# Reading a minibinder interface on an Asgard winged helix-turn-helix regulator

The surface this binder covers has two neighboring parts: the start of a leucine-bearing helix with the loop leading into it, and a turn between strands where the backbone is open to hydrogen bonding. Both belong to a winged helix-turn-helix transcriptional regulator from the Asgard group. The binder is a helical miniprotein of 64 residues.

Target sequence: MIDPLNRKIVNILLEDSRTPYVTIAEKINRSESTVRQRISKLLEKGIIEKYTIQIDPAALGYNSVAYIGLNVESPKLLKVLRDLKKVEGIVTISTTTGDYMILCEIWAEDGVHLTKISEKIEEIDGVLEIRPSMILDKYYL

Starting binder: NQMEEDKRTILRIFERLKPLDPTPEAEELKKKFLKALEEDDIEEAARLYEEGRSAYMRYVKANQ

Structure prediction before any mutation:
Amino acid sequence: MIDPLNRKIVNILLEDSRTPYVTIAEKINRSESTVRQRISKLLEKGIIEKYTIQIDPAALGYNSVAYIGLNVESPKLLKVLRDLKKVEGIVTISTTTGDYMILCEIWAEDGVHLTKISEKIEEIDGVLEIRPSMILDKYYL
Amino acid sequence: NQMEEDKRTILRIFERLKPLDPTPEAEELKKKFLKALEEDDIEEAARLYEEGRSAYMRYVKANQ
Repeated sequence: MIDPLNRKIVNILLEDSRTPYVTIAEKINRSESTVRQRISKLLEKGIIEKYTIQIDPAALGYNSVAYIGLNVESPKLLKVLRDLKKVEGIVTISTTTGDYMILCEIWAEDGVHLTKISEKIEEIDGVLEIRPSMILDKYYL
Repeated sequence: NQMEEDKRTILRIFERLKPLDPTPEAEELKKKFLKALEEDDIEEAARLYEEGRSAYMRYVKANQ
């Protein structure tokens, strides 16, 4: 569990990661230098994993976006996870409970490209079945 | 190395099942899982993880 001051810093960044350090410092009543040092430590410890952006995939030409659920031969779970990391078009991989052991999010150019990615996933040694679900829209809160 | 990374990965995901499975069978499964990790048997550890995942689904259905 991170300390209360770091928790305040992280909550501000979760709302807007571009918040200037001087603004964070004012909100938590500390120096900008303290904020900078604490954020540096959070990055070093891997508590902040990375900075990235959220974007509409269609703006980059990805017009077919899907989740693919996978069931795999259980002894091969970790091998399948490694092989999935090599498949272009997969943007996230999660291990889950529920009907599927693995859930992937896929960004494909179109339906033909999505089918090709799906076929590549099915060919991975250990994959028993896949179930695609097209993402029609996402609602971010 | 790959073996140590694999052990960390499978242990992490197995431990995240723990709050969702309060049965005595879960305790026995945990003992077998930890033994498999001690023996560097990643395939058996993954099999035992899936057994725990399946048990979670039965527990959820029984309490609906």

On the target, Ser74, Pro75 and Lys76 lead into the helix carrying Leu77, Leu78, Leu81 and Arg82, while the turn and its flanks run from Thr95 to Met101. The binder meets them with its helices 1 and 3.

All structures and shifts in binding here come from computation, not experiment. Every mutation is in the binder, and each mutant is built on and compared with the incumbent, the best design so far.

## 1. Gln2Arg/Ile13Val/Leu17Ile/Glu50Asp

In helix 1, Gln2 hydrogen-bonds to target Arg82, Ile13 grazes target Leu77 and Thr95, and Leu17 grazes target Thr97. In helix 3, Glu50 rests against target Ser74 and Met101. The mutant underperforms the start by a wide margin in silico. It has no reliable modelled placement, so contacts cannot show which mutation is responsible.

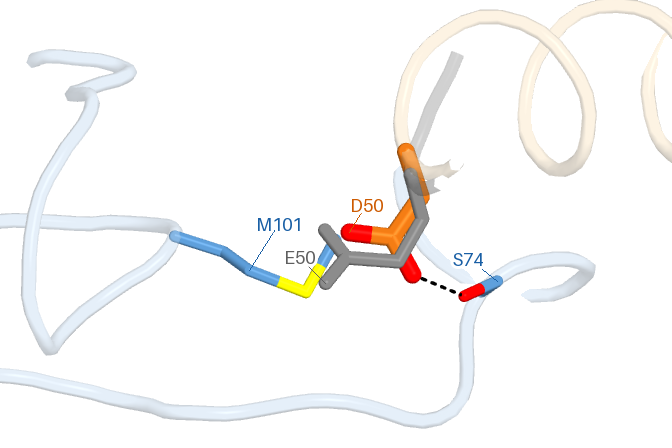
Glu50Asp near target Ser74 and Met101, with the old side chain gray, the new one orange and target residues blue. The close-ups each come from a single predicted structure, whose polar contacts are dashed; a bond that most other predictions lack is treated as absent in the text.

## 2. Arg53Ala

Arg53, in helix 3, hydrogen-bonds to the backbone of target Thr96, Gly98 and Tyr100 and lies against Thr97 and Met101. Cut back to alanine, the binder underperforms in silico. Ala53 keeps only the Thr97 contact. Arginine's guanidinium group can donate hydrogen bonds to several backbone carbonyls at once, and losing that hold on the turn probably explains the drop.

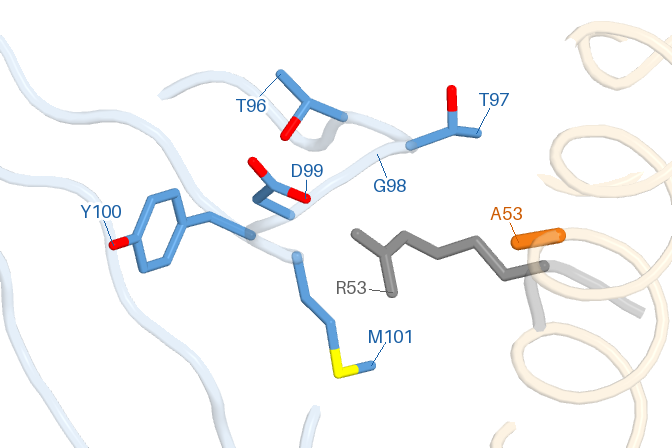
Arg53Ala beside target Thr96 through Met101.

## 3. Arg53Leu

Leucine puts a branched hydrocarbon where the same arginine bonds to the target's turn. In silico, this mutant underperforms severely, and its position on the target is uncertain. Leucine may be worse than alanine because it both forfeits the hydrogen bonds and crowds polar backbone atoms.

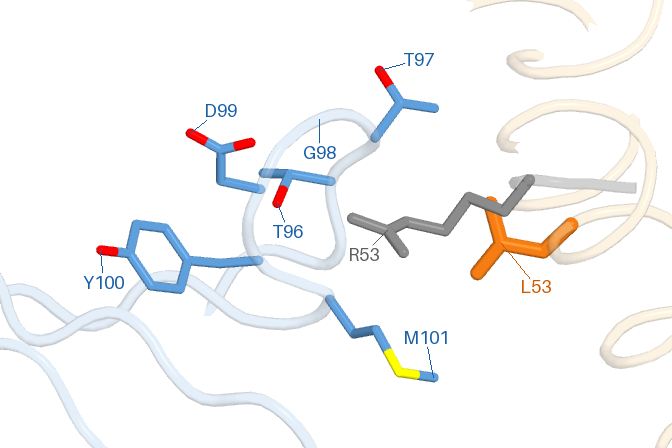
Arg53Leu and the target segment from Thr96 to Met101.

## 4. Arg53Asn

Asparagine offers a polar amide to the target backbone that Arg53 engages. The result greatly underperforms the incumbent in silico, with no dependable model of the complex. Polarity alone seems insufficient, perhaps because asparagine lacks arginine's reach and charge.

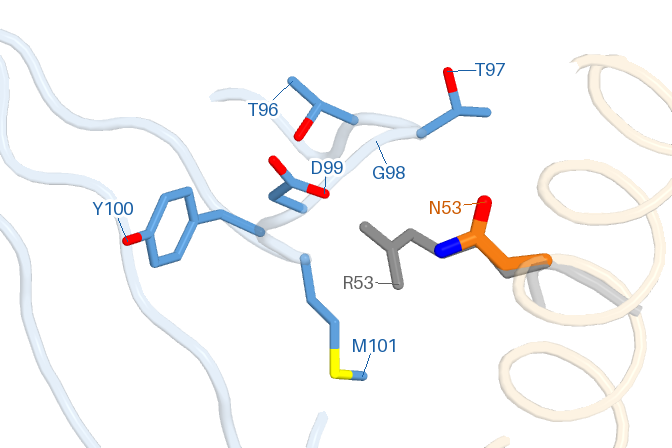
Arg53Asn with the target turn around Thr97 and Gly98.

## 5. Glu43Met

Glu43, in helix 3, leans on target Pro75. With methionine there, the binder heavily underperforms in silico. No trustworthy bound arrangement emerges, and the old contact does not explain so large a loss.

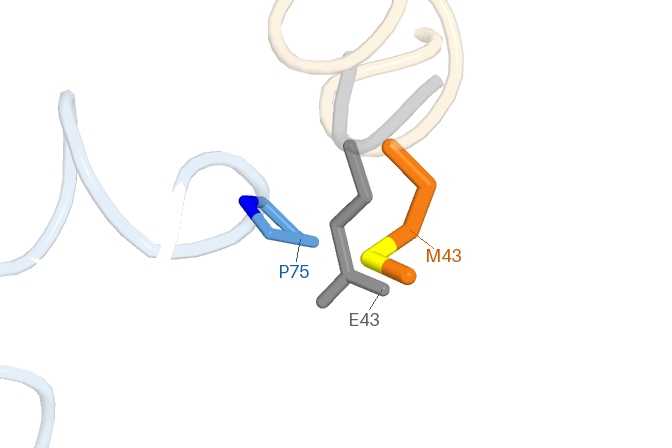
Glu43Met next to target Pro75.

## 6. Leu17Ile

This mutation from the first mutant now comes alone, at a residue that only brushes target Thr97. It underperforms sharply in silico and leaves the docking unresolved. Isoleucine branches close to the backbone, so it may disturb helix 1 or its fit within the binder.

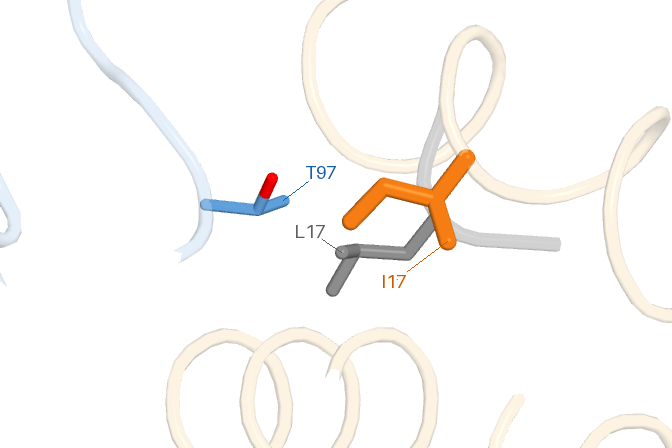
Leu17Ile near target Thr97.

## 7. Asp6Met/Ile13Tyr/Ala46Asn/Met57Ala

Asp6 forms a salt bridge with target Arg82 and touches Leu78, while Ile13 skims target Leu77 and Thr95. In helix 3, Ala46 meets target Pro75 and Met57 meets target Gly98. Together the mutations underperform by a long way in silico, and the complex cannot be modelled with confidence. Removing the salt bridge is a plausible contributor, but no mutation is isolated.

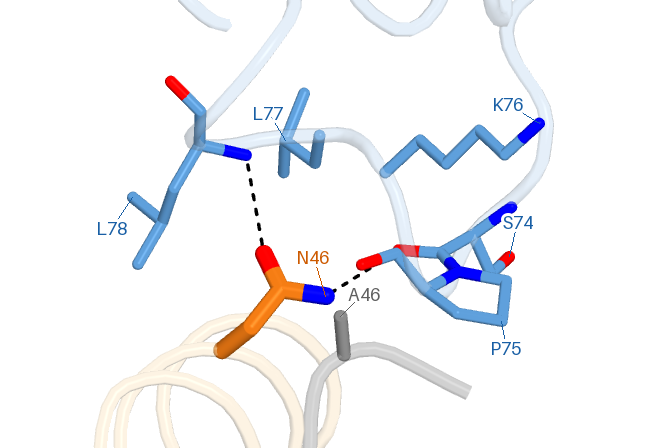
Ala46Asn beside target Ser74 through Leu78.

## 8. Glu50Trp/Arg53Tyr/Tyr56Glu/Met57Leu

These mutations rebuild one face of helix 3, where Glu50 contacts target Ser74 and Met101, Arg53 bonds to the turn, Tyr56 covers target Thr97 and Met57 touches target Gly98. In silico the mutant drastically underperforms, without a credible placement. Losing Arg53 could be enough, though the other changes may add to the cost.

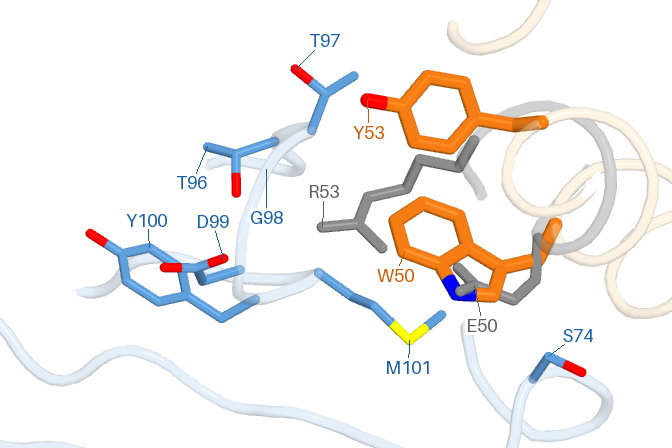
Arg53Tyr and Glu50Trp with target Ser74 and Thr96 through Met101.

## 9. Arg53Trp

Tryptophan brings a large ring with a hydrogen-bond donor to the spot where Arg53 grips the target backbone. It strongly underperforms in silico, and its contacts cannot be assigned reliably. A rigid indole presumably cannot reproduce arginine's spread of donors on a flexible stalk.

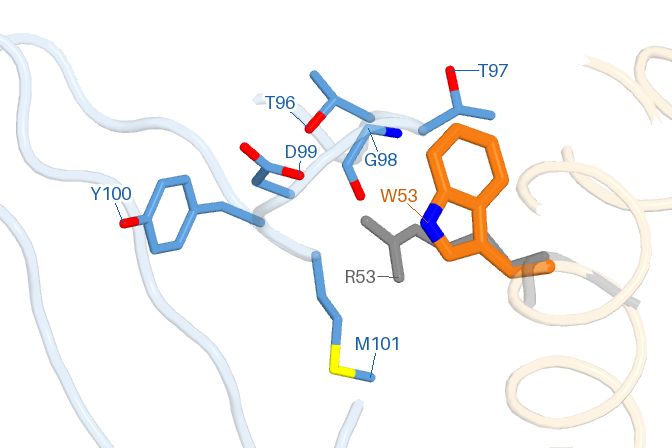
Arg53Trp laid onto the incumbent's pose, beside target Thr96 through Met101.

## 10. Tyr56His

Tyr56 lies against target Thr97, and histidine gives it a smaller ring. The mutant roughly matches the incumbent in silico and is not carried forward. His56 keeps the Thr97 contact, suggesting that either ring serves and the tyrosine hydroxyl adds little.

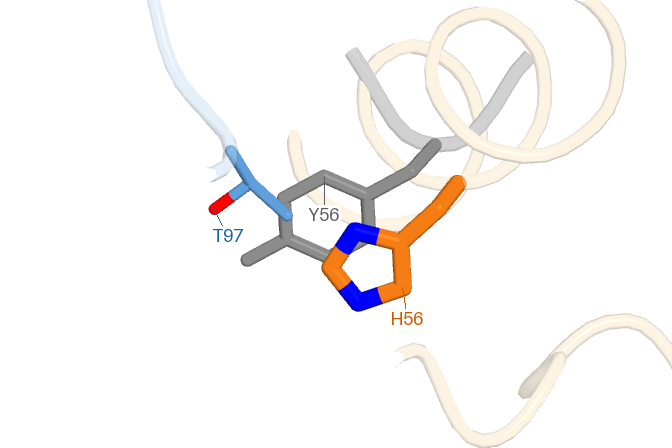
Tyr56His beside target Thr97.

## 11. Thr9Trp

Thr9 is a small helix 1 residue touching target Leu78. Enlarging it to tryptophan makes the binder underperform badly in silico. The model settles on no clear complex, possibly because the ring has no room against the target helix.

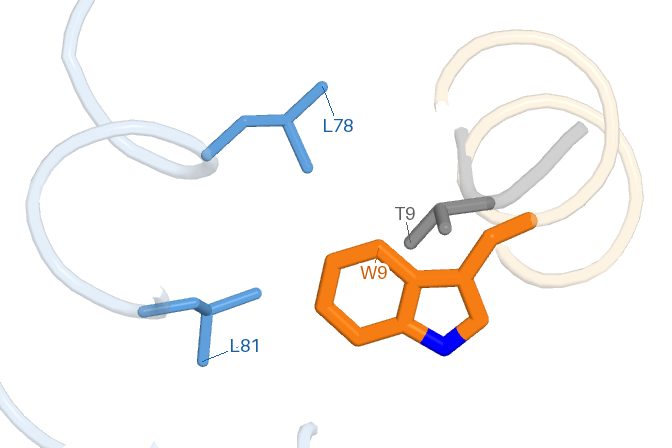
Thr9Trp laid onto the incumbent's pose, near target Leu78 and Leu81.

## 12. Ala46Gln

Ala46 presents just a methyl group to target Pro75. The glutamine mutant outperforms the start in silico and becomes the incumbent.

Gln46 hydrogen-bonds to the backbone of target Pro75, Leu77 and Leu78 and nestles against Pro75 and Leu78, while binder Ile42 loses its Leu78 contact. Backbone NH groups at the start of a helix lack partners within that helix. Glutamine, whose amide both accepts and donates hydrogen bonds, probably helps by capping this end.

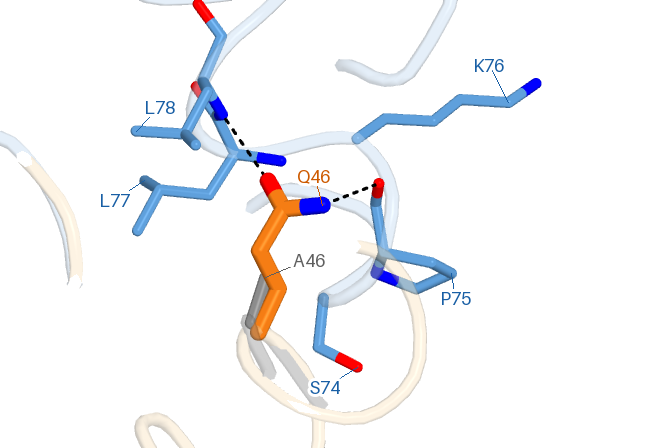
Ala46Gln with target Ser74 through Leu78.

## 13. Asn1Ser/Met3Leu/Leu48Ile/Ser54Gln

Asn1 sits at the binder's tip, Met3 in helix 1, and Leu48 and Ser54 in helix 3, none in steady contact with the target. In silico this combination outperforms the incumbent, and all four mutations are kept alongside Ala46Gln. The new residues make no lasting target contacts either, so the interface does not explain the gain. An effect on the binder's own fold is possible.

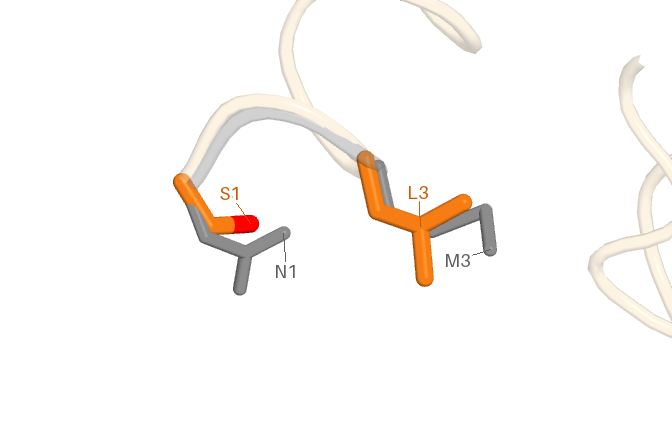
Asn1Ser and Met3Leu, with no target residue close enough to draw.

## 14. Gln46Lys

Lysine replaces the glutamine that bonds to the backbone of target Pro75, Leu77 and Leu78. This mutant underperforms steeply in silico, with no convincing bound position. Lysine's charged amine cannot accept hydrogen bonds, and it is probably unwelcome at the partially positive start of a helix.

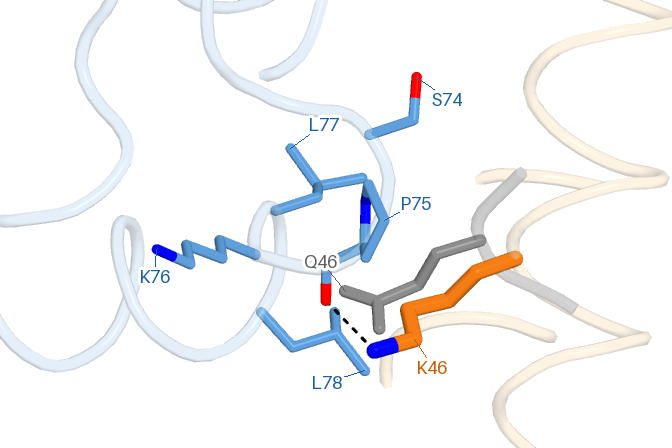
Gln46Lys near target Ser74 through Leu78.

## 15. Gln46Leu

Leucine keeps much of the bulk that Gln46 sets against target Pro75 and Leu78, but has no amide. It underperforms the incumbent in silico. Leu46 touches target Pro75, Leu77 and Leu78, and binder Met57 gains contact with target Thr97, but the hydrogen bonds from position 46 are gone. Filling the space apparently does not make up for them.

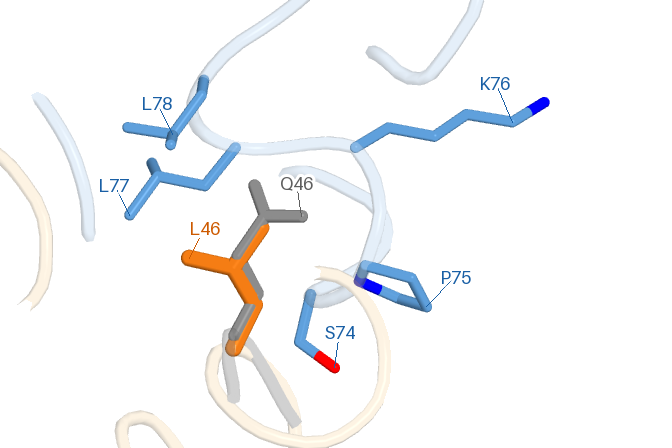
Gln46Leu alongside target Ser74 through Leu78.

## 16. Asp6Leu

Asp6 touches target Leu78 and pairs its charge with Arg82. Swapping in leucine gives a mutant that greatly underperforms in silico. Leu6 still touches Leu78, but the salt bridge disappears and binder Gln2 no longer rests against Arg82. The charge pair therefore seems to be the main contribution of this position.

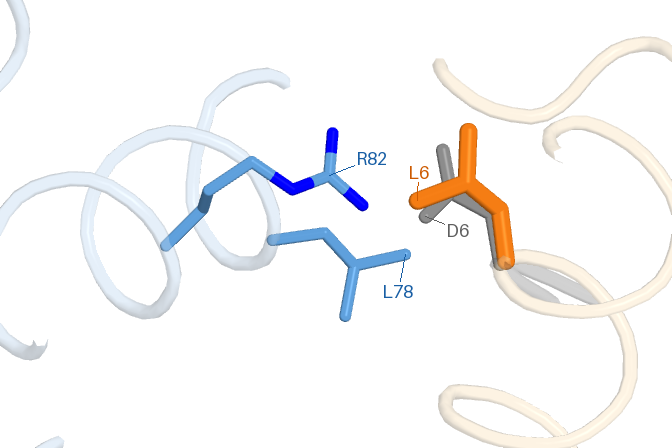
Asp6Leu with target Leu78 and Arg82.

## 17. Asp6Tyr/Ile10Trp/Tyr49Glu/Met57Tyr

Asp6 pairs with target Arg82, Ile10 lightly contacts target Leu77 and Leu78, Tyr49 covers target Leu77, and Met57 meets target Gly98. The mutant underperforms by a large margin in silico, and its bound geometry is unclear. A lost salt bridge, added bulk and a charge beside Leu77 are all possible causes that cannot be separated here.

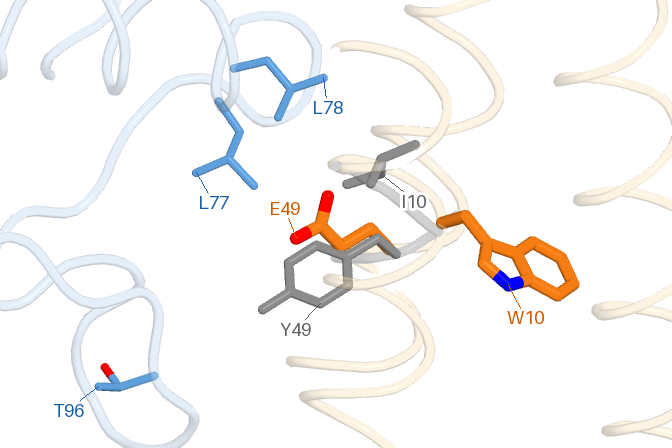
Ile10Trp and Tyr49Glu laid onto the incumbent's pose, near target Leu77, Leu78 and Thr96.

## 18. Lys18Leu

Lys18, in helix 1, has no persistent contact with the target. With leucine there, the binder outperforms the incumbent in silico and takes its place. Leu18 also makes no steady target contact, leaving the gain unexplained by the interface. It may stabilize the helix or improve packing within the binder.

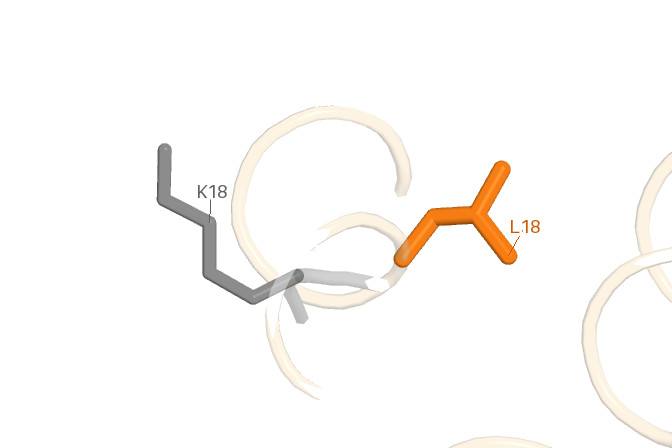
Lys18Leu, with no target residue near enough to show.

## 19. Ser1Asn/Gln46Glu/Glu50Asn/Met57Arg

Ser1 has no steady target partner, Gln46 bonds to the start of the target helix, Glu50 touches target Ser74 and Met101, and Met57 touches target Gly98. In silico, the mutant severely underperforms the incumbent.

Glu46 hydrogen-bonds to the backbone of target Lys76, Leu77 and Leu78, and Arg57 trades the Gly98 contact for a salt bridge with target Asp99. Asn50 keeps Ser74 but loses Met101, binder Arg47 loses target Pro75, and Asn1 stays unengaged. Lost packing or the cost of burying a charge may outweigh the new polar contacts, though no single mutation can be blamed.

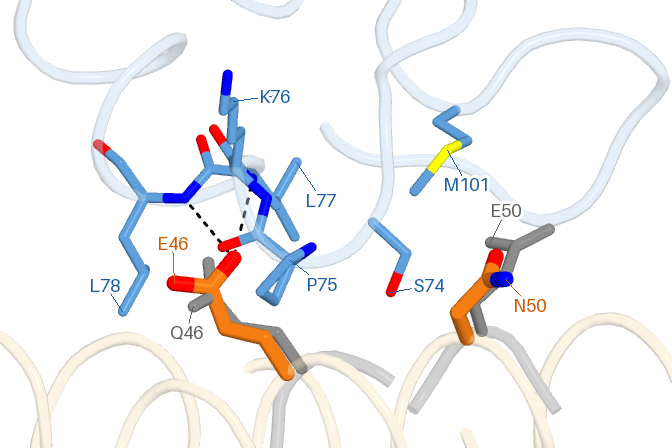
Gln46Glu and Glu50Asn with target Ser74 through Leu78 and Met101.

## The resulting design

The best design is mutant 18, which carries Asn1Ser/Met3Leu/Lys18Leu/Ala46Gln/Leu48Ile/Ser54Gln. It far outperforms the start in silico, and its interface is predicted with confidence.

Final binder: SQLEEDKRTILRIFERLLPLDPTPEAEELKKKFLKALEEDDIEEAQRIYEEGRQAYMRYVKANQ

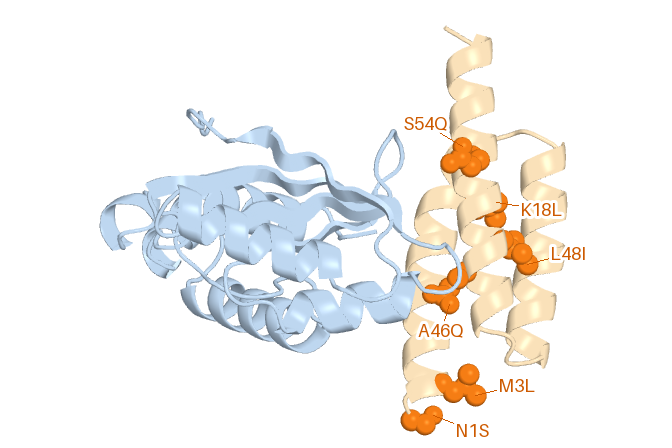
The final complex, with the target pale blue, the binder pale orange and side chains that differ from the start as orange spheres.

## What this target wants

The predictions favor well-placed polar anchors on the binder: arginine at 53 for the backbone of the target's turn, glutamine at 46 for the start of its helix, and aspartate at 6 for its Arg82.

Around those anchors, they favor keeping the close fit of binder Thr9, Ile10 and Tyr49 against the target's Leu77 and Leu78 patch, Glu43 and Arg47 against target Pro75, and Glu50 against target Ser74 and Met101, although only positions 9 and 43 are tested alone. Binder position 56 accepts tyrosine or histidine. Away from the interface, Leu18 is favored, as are Ser1, Leu3, Ile48 and Gln54 as a group.

The predictions argue against replacing Arg53, trading an anchor for a hydrophobic side chain, and placing lysine at 46, tryptophan at 9 or methionine at 43. Even isoleucine for leucine at 17, on the very edge of the interface, carries a large predicted cost.